# Mutating a nanobody against an Enterobacteriaceae fimbrial protein

Fimbrial target: MFRPMPGETIEVDLGDVFAANFRVVGHKPLGARTAELAIPVRCNTGNAGLVNVNLSLTATTDPSYPQAIKTSRPGVGVVVTDSQNNIISPAGGTLPLSIPDDADSIARMNVYPVSTTGVPPETGRFEATATVRINFD

Starting nanobody (both chains are numbered sequentially): QVQLVETGGGLVQAGGSLRLSCATSGFTFDDYIQGWYRQAPGKERELVASIQDGGIRIYADSVKGRFTISRDNAKNTISLEMNSLKPDDTAVYYCNIRRIRDPGYSNWGQGTQVTVSS

The two are predicted to dock like this:
Amino acid sequence: MFRPMPGETIEVDLGDVFAANFRVVGHKPLGARTAELAIPVRCNTGNAGLVNVNLSLTATTDPSYPQAIKTSRPGVGVVVTDSQNNIISPAGGTLPLSIPDDADSIARMNVYPVSTTGVPPETGRFEATATVRINFD
Amino acid sequence: QVQLVETGGGLVQAGGSLRLSCATSGFTFDDYIQGWYRQAPGKERELVASIQDGGIRIYADSVKGRFTISRDNAKNTISLEMNSLKPDDTAVYYCNIRRIRDPGYSNWGQGTQVTVSS
């Protein structure tokens, strides 16, 4: 028997970074860290073996750099990648997984801030949110 | 030996608040995801909220904005602040830890009942 996982909202606080280092569009500024996102996932299809699923990522995209999630701070976006550093688009990009049926698993993504404009942003904290949903193919 | 003990459940009217606490021992927080799950009658257990190192919190969409997960490493406590409670939040709530690098390795508390009356 199969039950889809409801949507989940992820909040990430990447801490303080030096605003002056946000100088190259699409690049992680010097001194910023990458956070490893571990998302608990579980499916029960009633079948033995592996279940193939996709995690879809949806968020408001940055207007100047649409591969990044828009944050509370103009000029700062957040990029999400898989474990091989491939960008997962916040406009419905997917992360494919093969997970054991009826077993607890973890989906892994990386997140880091980027400059979206090449102009140093105002100093301060920033936040981003995104929705992750599990989908079956 | 890992131990997880939940407290703070009870009966509350819709719109009310509760704070659940989970006293933890026997593990290092940085190796684990900590979380709250719930199971209502006739439903499967579902994630409510989780917390891990790196400033990362995850919430089920049904509780986002109403529930807040927190962790006090000095007191070895995982908490769930529940506000604006609805009858649909009625469930047994379980504290859980799960090893990040071996997710089949997890531990569960005994559960605490939360009942929200209309």
């Amino acid at each position: 028997m199969f039950r889809p996982m409801p949507g989940e909202t992820i909040e990430v606080d990447l801490g303080d970074v030096f605003a002056a280092n946000f100088r190259v569009v699409g690049h992680k500024p010097l001194g910023a860290r990458t956070a490893e996102l571990a998302i608990p996932v579980r499916c029960n299809t009633g079948n033995a073996g592996l279940v193939n699923v996709n995690l879809s990522l949806t968020a408001t995209t940055d207007p100047s750099y649409p591969q990044a999630i828009k944050t509370s701070r103009p000029g700062v976006g957040v990029v999400v990648t898989d474990s091989q550093n491939n960008i997962i688009s916040p406009a419905g990009g997917t992360l494919p997984l093969s997970i054991p049926d009826d077993a607890d698993s973890i989906a892994r993504m990386n997140v880091y801030p980027v400059s979206t404009t090449g102009v140093p942003p105002e100093t301060g904290r920033f936040e981003a949110t995104a929705t992750v949903r599990i989908n079956f193919d | 030996q890992v131990q997880l003990v939940e407290t703070g459940g009870g009966l509350v009217q819709a719109g009310g608040s509760l704070r659940l606490s989970c006293a933890t021992s026997g593990f290092t927080f940085d190796d684990y995801i900590q979380g709250w799950y719930r199971q209502a009658p006739g439903k499967e257990r579902e994630l409510v909220a989780s917390i891990q190192d790196g400033g990362i919190r995850i919430y089920a969409d049904s509780v986002k904005g109403r529930f807040t997960i927190s962790r006090d490493n000095a007191k070895n406590t995982i908490s769930l602040e529940m506000n604006s409670l609805k009858p649909d939040d009625t469930a047994v709530y379980y504290c859980n830890i799960r090893r990040i690098r071996d997710p089949g390795y997890s531990n569960w508390g005994q559960g605490t009942q939360v009942t929200v009356s209309s």

All structures here, and all effects on binding, are computed rather than measured.

## Around target A38

What does Q52F/Y59K/G104K do to the starting nanobody, the first reference?

Result: It is predicted to be strongly deleterious. No reliable binding arrangement emerges. In the reference, Q52 in CDR2 hydrogen-bonds to the backbone of target E36 and A38, which a phenylalanine side chain cannot do. Y59 lies against target E11, while G104 makes no lasting contact. Any of the mutations could be responsible.

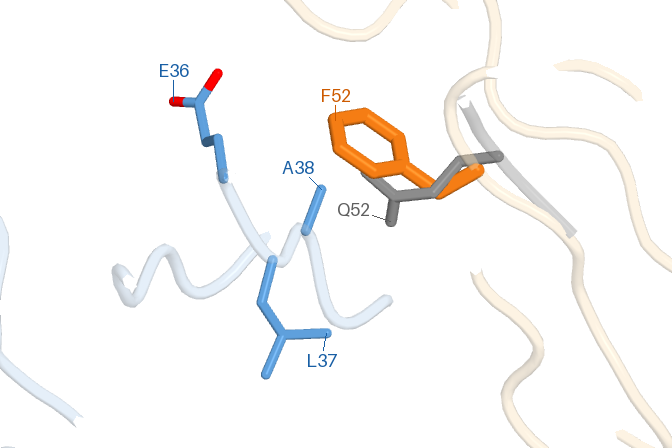
Q52F near target E36, L37 and A38, overlaid on the reference pose, with the old side chain gray, the new orange and target residues blue. Dashes in these pictures mark polar contacts in a single prediction; the description keeps to bonds found in a majority of the models.

How does I33P/P103I fare?

Result: This mutant is predicted to impair binding severely. Its placement is uncertain. Originally, I33 in CDR1 rests on target A38 and I106, and P103 in CDR3 on target S105 and I106. Adding one proline and removing another may reshape both loops.

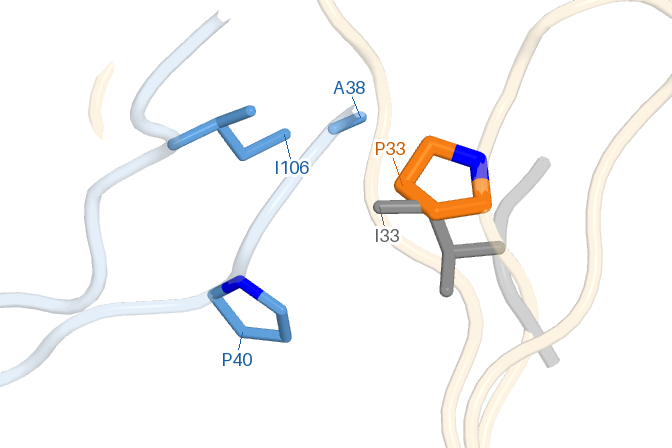
I33P beside target A38, P40 and I106.

What happens with D30S/Q52E/R101Y?

Result: A strongly deleterious effect is predicted. The model cannot dock the mutant convincingly. D30 has no steady partner, but glutamate at 52 lacks the amide that can donate hydrogen bonds to the target backbone. Tyrosine also cannot reproduce R101's salt bridge with target E36.

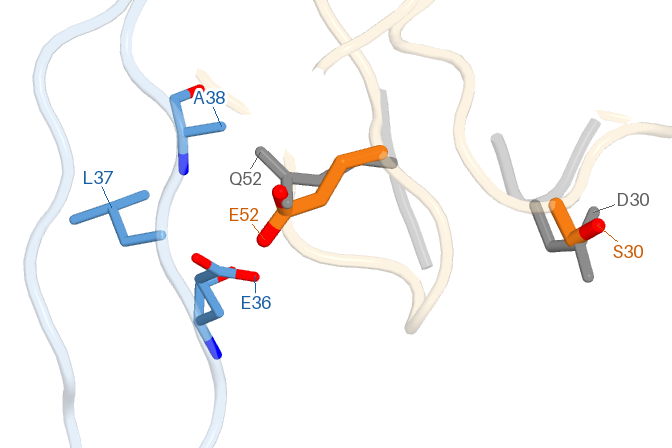
Q52E and D30S overlaid on the reference pose, with target E36, L37 and A38.

## CDR3 and the CDR2 strand

What is the effect of R98M/I100K in CDR3?

Result: The pair is predicted to be beneficial and becomes the reference. M98 stays against target D104, though without arginine's salt bridge or its contact with target I106. K100 keeps the backbone hydrogen bond to target R108. Binder P103 now reaches target D104 and binder E44 bonds to target N44, while Q52 loses its bond to target E36. These exchanges do not clearly explain the gain.

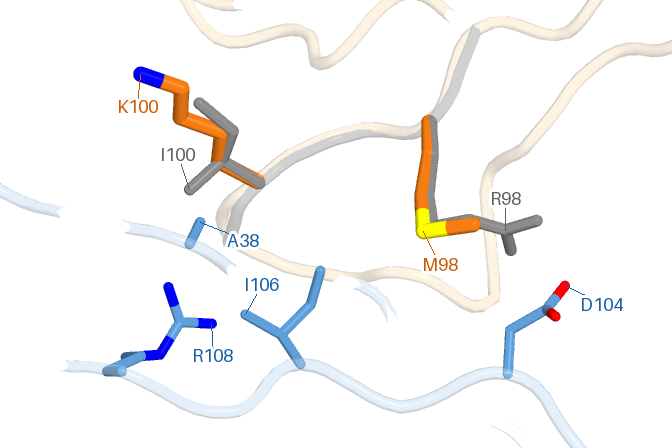
I100K and R98M with target A38, D104, I106 and R108.

What follows from R57L/P103S?

Result: Binding is predicted to be greatly impaired. No dependable complex forms in the model. R57 in CDR2 pairs with target E11 through its backbone, which leucine could also do, but the complementary charge disappears. Serine may lack the shape and rigidity with which P103 sits on target D104, S105 and I106.

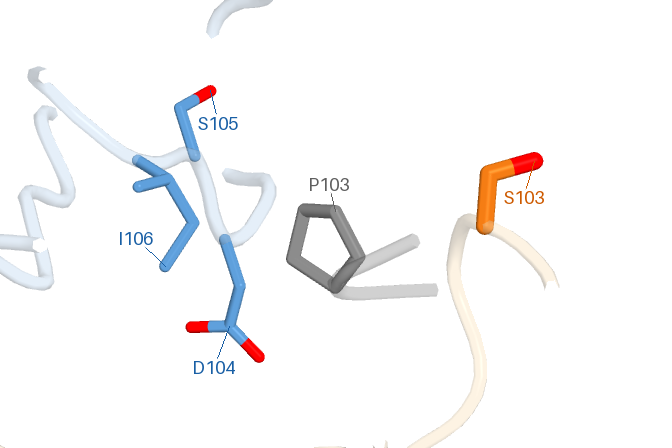
P103S overlaid on the reference pose, near target D104, S105 and I106.

How does CDR2 respond to G54Y/I58F?

Result: The combination is predicted to be highly deleterious. The binding geometry is left unresolved. G54 only grazes target V12, D13 and A35, while I58 nestles against target E8, I10 and I39. Aromatic rings here may crowd the neighboring backbone pairing.

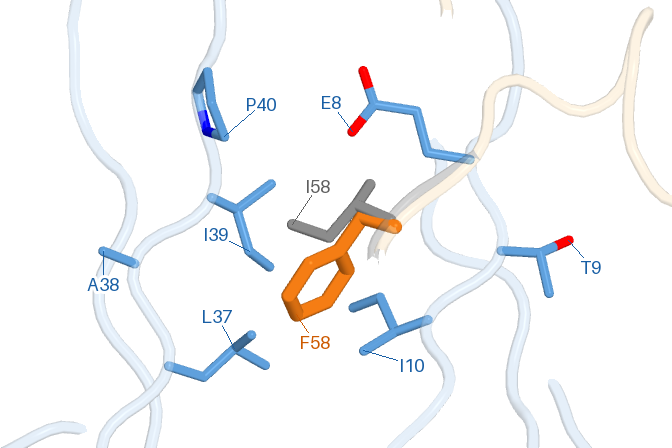
I58F overlaid on the reference pose, among target E8–I10 and L37–P40.

What about D53N/M98R/G104S?

Result: This mutant is predicted to impair binding. R98 restores the salt bridge with target D104, and binder positions 53 and 104 still have no steady partners. Binder I33 shifts from target P40 to I106, and P103 loses target D104. The salt bridge is not enough to make this combination favorable.

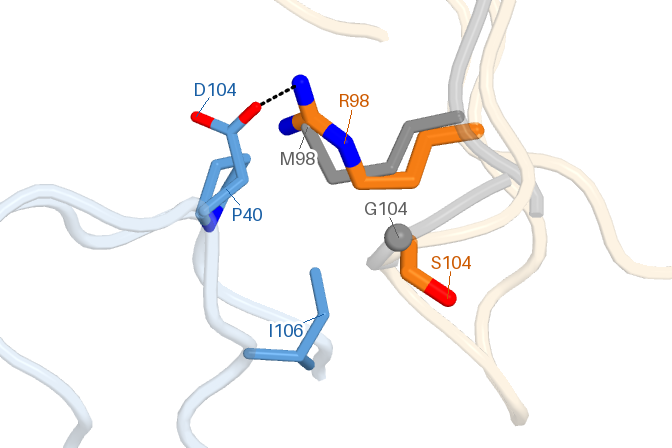
M98R and G104S with target P40, D104 and I106.

And D53N/M98R/K100I?

Result: It too is predicted to be deleterious. R98 regains its salt bridge with target D104 and its contact with target I106, and I100 keeps the backbone bond to target R108. Binder P103 again loses target D104. This pattern suggests methionine suits position 98 better, although both mutants also carry D53N.

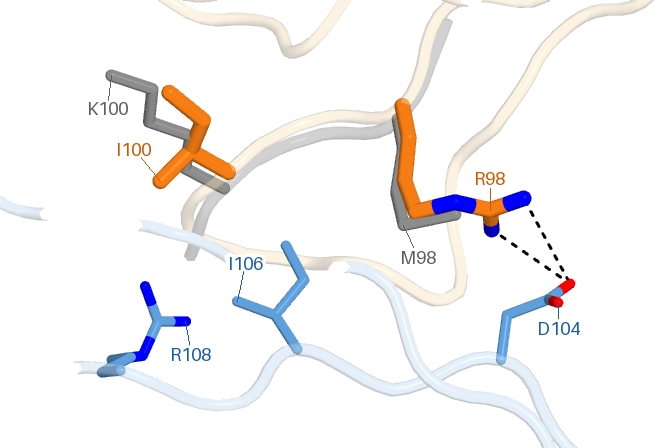
M98R and K100I near target D104, I106 and R108.

## CDR2 and its neighboring loops

What does I33V/S50P/S106I change?

Result: The prediction is a large impairment of binding. V33 preserves isoleucine's contacts with target A38 and P40, and binder positions 50 and 106 remain without stable partners. Yet I56 loses target V12, and I58 loses target I10 and I39. Proline at 50, lacking a backbone NH, may distort CDR2.

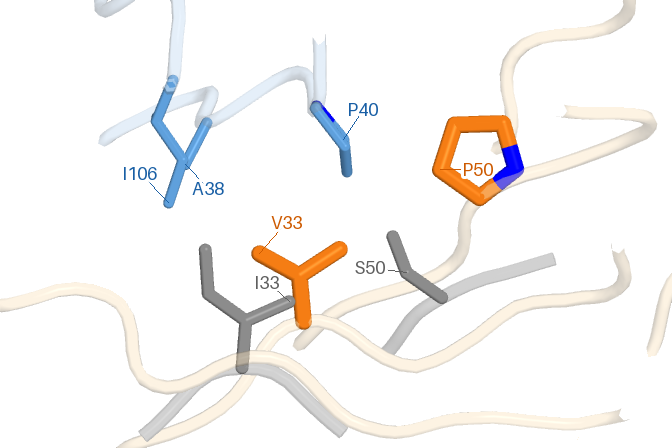
I33V and S50P with target A38, P40 and I106.

How does I56R/P103Y compare?

Result: It is predicted to be severely deleterious. The nanobody finds no trustworthy position. Arginine would bring a charge to where I56 meets the hydrophobic target residues V12 and L37. Tyrosine may also disturb the fit of binder P103 against target D104–I106.

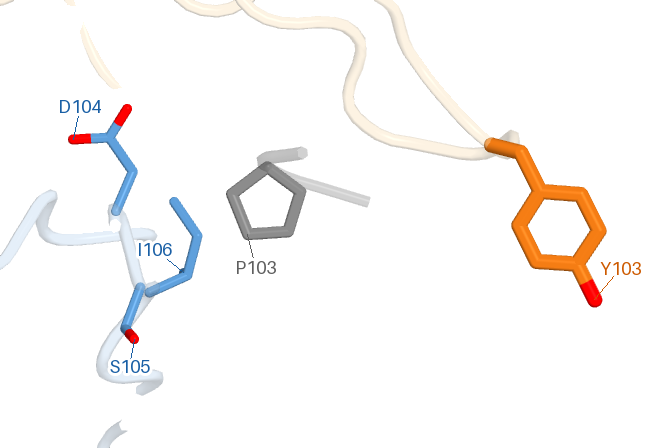
P103Y overlaid on the reference pose, beside target D104, S105 and I106.

What comes of S50P/G55I/Y59L?

Result: Binding is predicted to suffer greatly. The modelled docking is unreliable. In the reference, G55 and Y59 pair backbone to backbone with target D13 and T9. Branched isoleucine may not adopt glycine's conformation, and leucine removes the ring lying on target E11. S50P could contribute despite S50 having no steady contact.

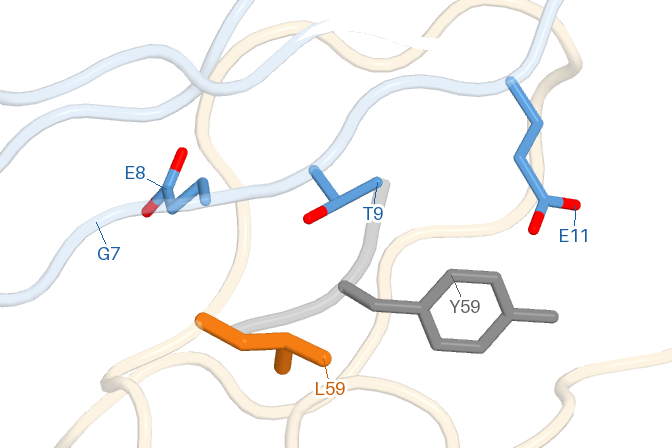
Y59L overlaid on the reference pose, near target G7, E8, T9 and E11.

## Along the target strands

What is the effect of Q34T/Y59F/R99Y?

Result: The mutant is predicted to improve binding and is the next reference. F59 retains the backbone bond to target T9 and the contact with target E11, so the hydroxyl appears dispensable. Position 34 still has no steady partner, while Y99 newly brushes target I106.

Elsewhere, binder L47 meets target E8, M98 reaches target P40, and K100 bonds to the backbone of target E36. Binder E44 loses target N44, and I58 loses target I39. The gain may be indirect and cannot be assigned to one mutation.

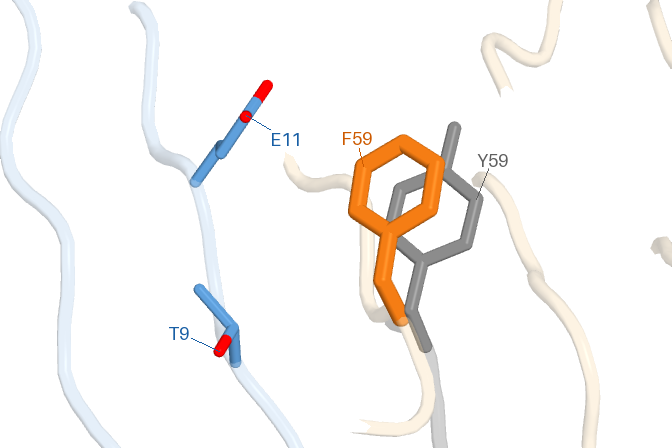
Y59F beside target T9 and E11.

What happens with I56F/I58G/S106E?

Result: These mutations are predicted to be beneficial, and all are carried forward. Where I56 touched target V12 and L37, F56 also reaches I10, A35, E36 and V111, spanning a largely hydrophobic patch. G58 only skims target E8–I10, perhaps leaving room for the ring. Binder position 106, previously unengaged, now forms a salt bridge with target R42, despite the like charge of target D104 nearby.

Binder Y37 and S50 gain hydrogen bonds to target R42 and E8, respectively. In exchange, D61 loses bonds to the backbone of target G7 and T9, and K64 no longer rests on target E11.

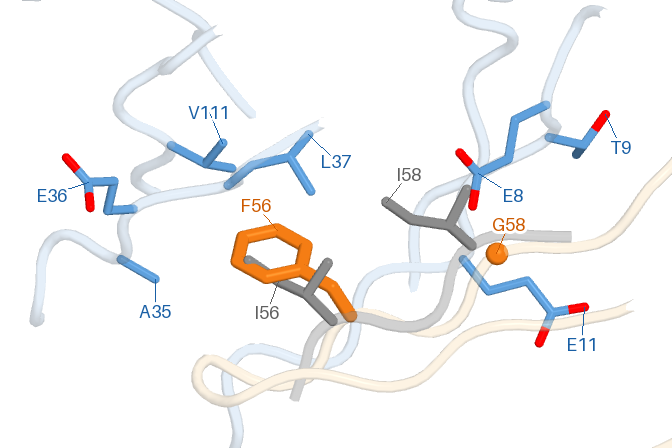
I56F and I58G with target E8, T9, E11, A35, E36, L37 and V111.

How does R57S/R101D/P103N fare?

Result: A strongly deleterious effect is predicted. S57 keeps the backbone bond to target E11 but loses arginine's salt bridge with it. N103 retains only a glancing contact with target D104, where proline covered D104–I106. Position 101 stays peripheral, and binder L47 loses target E8. The losses at 57 and 103 are plausible causes.

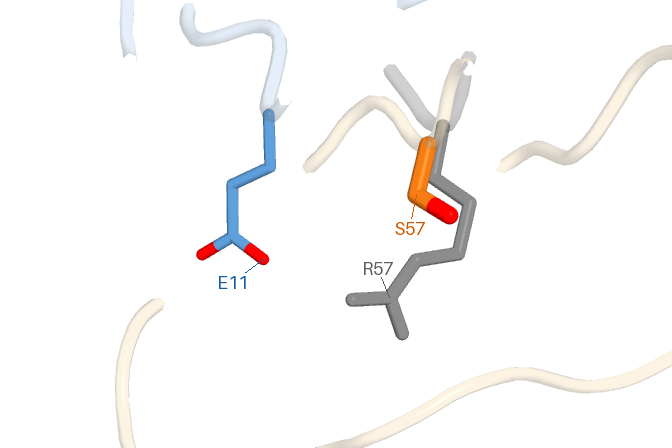
R57S beside target E11.

What does F56V/M98F/Y99D do?

Result: It is predicted to impair binding sharply. V56 holds only target V12 from the patch that phenylalanine covered. F98 keeps methionine's contacts with target P40, D104 and I106, and position 99 still just brushes target I106. Binder Y37 and E106 lose their bonds to target R42, and S50 its bond to target E8. An underfilled patch at 56 is a likely contributor.

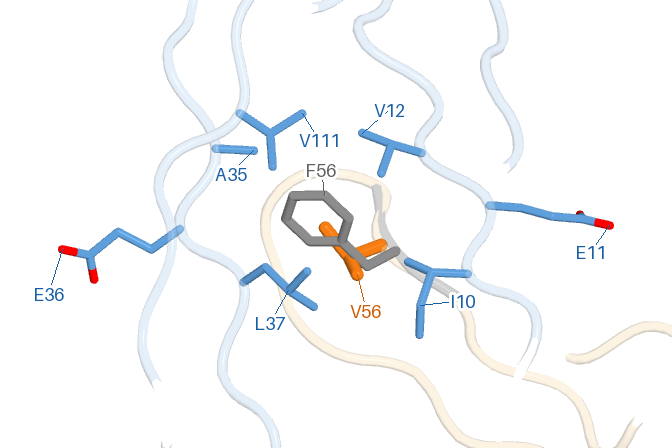
F56V among target I10, E11, V12, A35, E36, L37 and V111.

## What the target wants

The best design carries Q34T/I56F/I58G/Y59F/R98M/R99Y/I100K/S106E. It has a confidently modelled interface and is predicted to bind far better than the start.

Final nanobody: QVQLVETGGGLVQAGGSLRLSCATSGFTFDDYITGWYRQAPGKERELVASIQDGGFRGFADSVKGRFTISRDNAKNTISLEMNSLKPDDTAVYYCNIMYKRDPGYENWGQGTQVTVSS

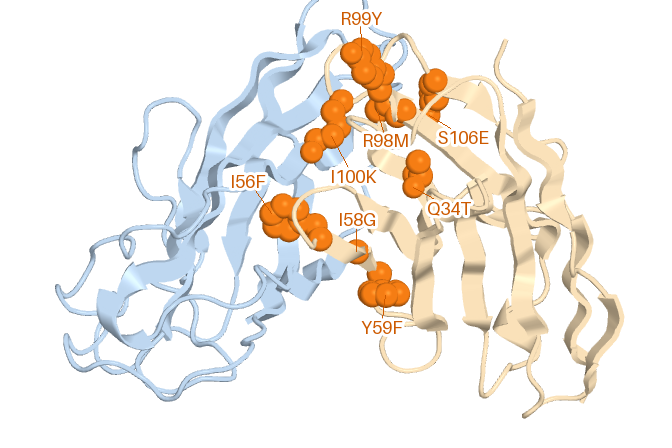
The final complex, with the target pale blue, the binder pale orange and side chains that differ from the start as orange spheres.

The predictions favor a CDR2 whose backbone pairs with the target strand, through binder G55, R57 and F59 against target D13, E11 and T9. They favor a large aromatic residue at 56, combined with glycine at 58, to cover target I10, V12, L37 and V111. Binder R57 and E106 supply opposite charges for target E11 and R42, while Q52 and K100 hydrogen-bond to the backbone of target A38 and E36. Nonpolar I33, M98 and P103 cover the surface running from target A38 and P40 to D104–I106.

The predictions disfavor combinations that put proline at binder position 33 or 50, replace Q52, R57 or P103, add bulk at 54 or 55, or place valine or arginine at 56. Because every mutant combines mutations, these preferences for individual positions remain inferences.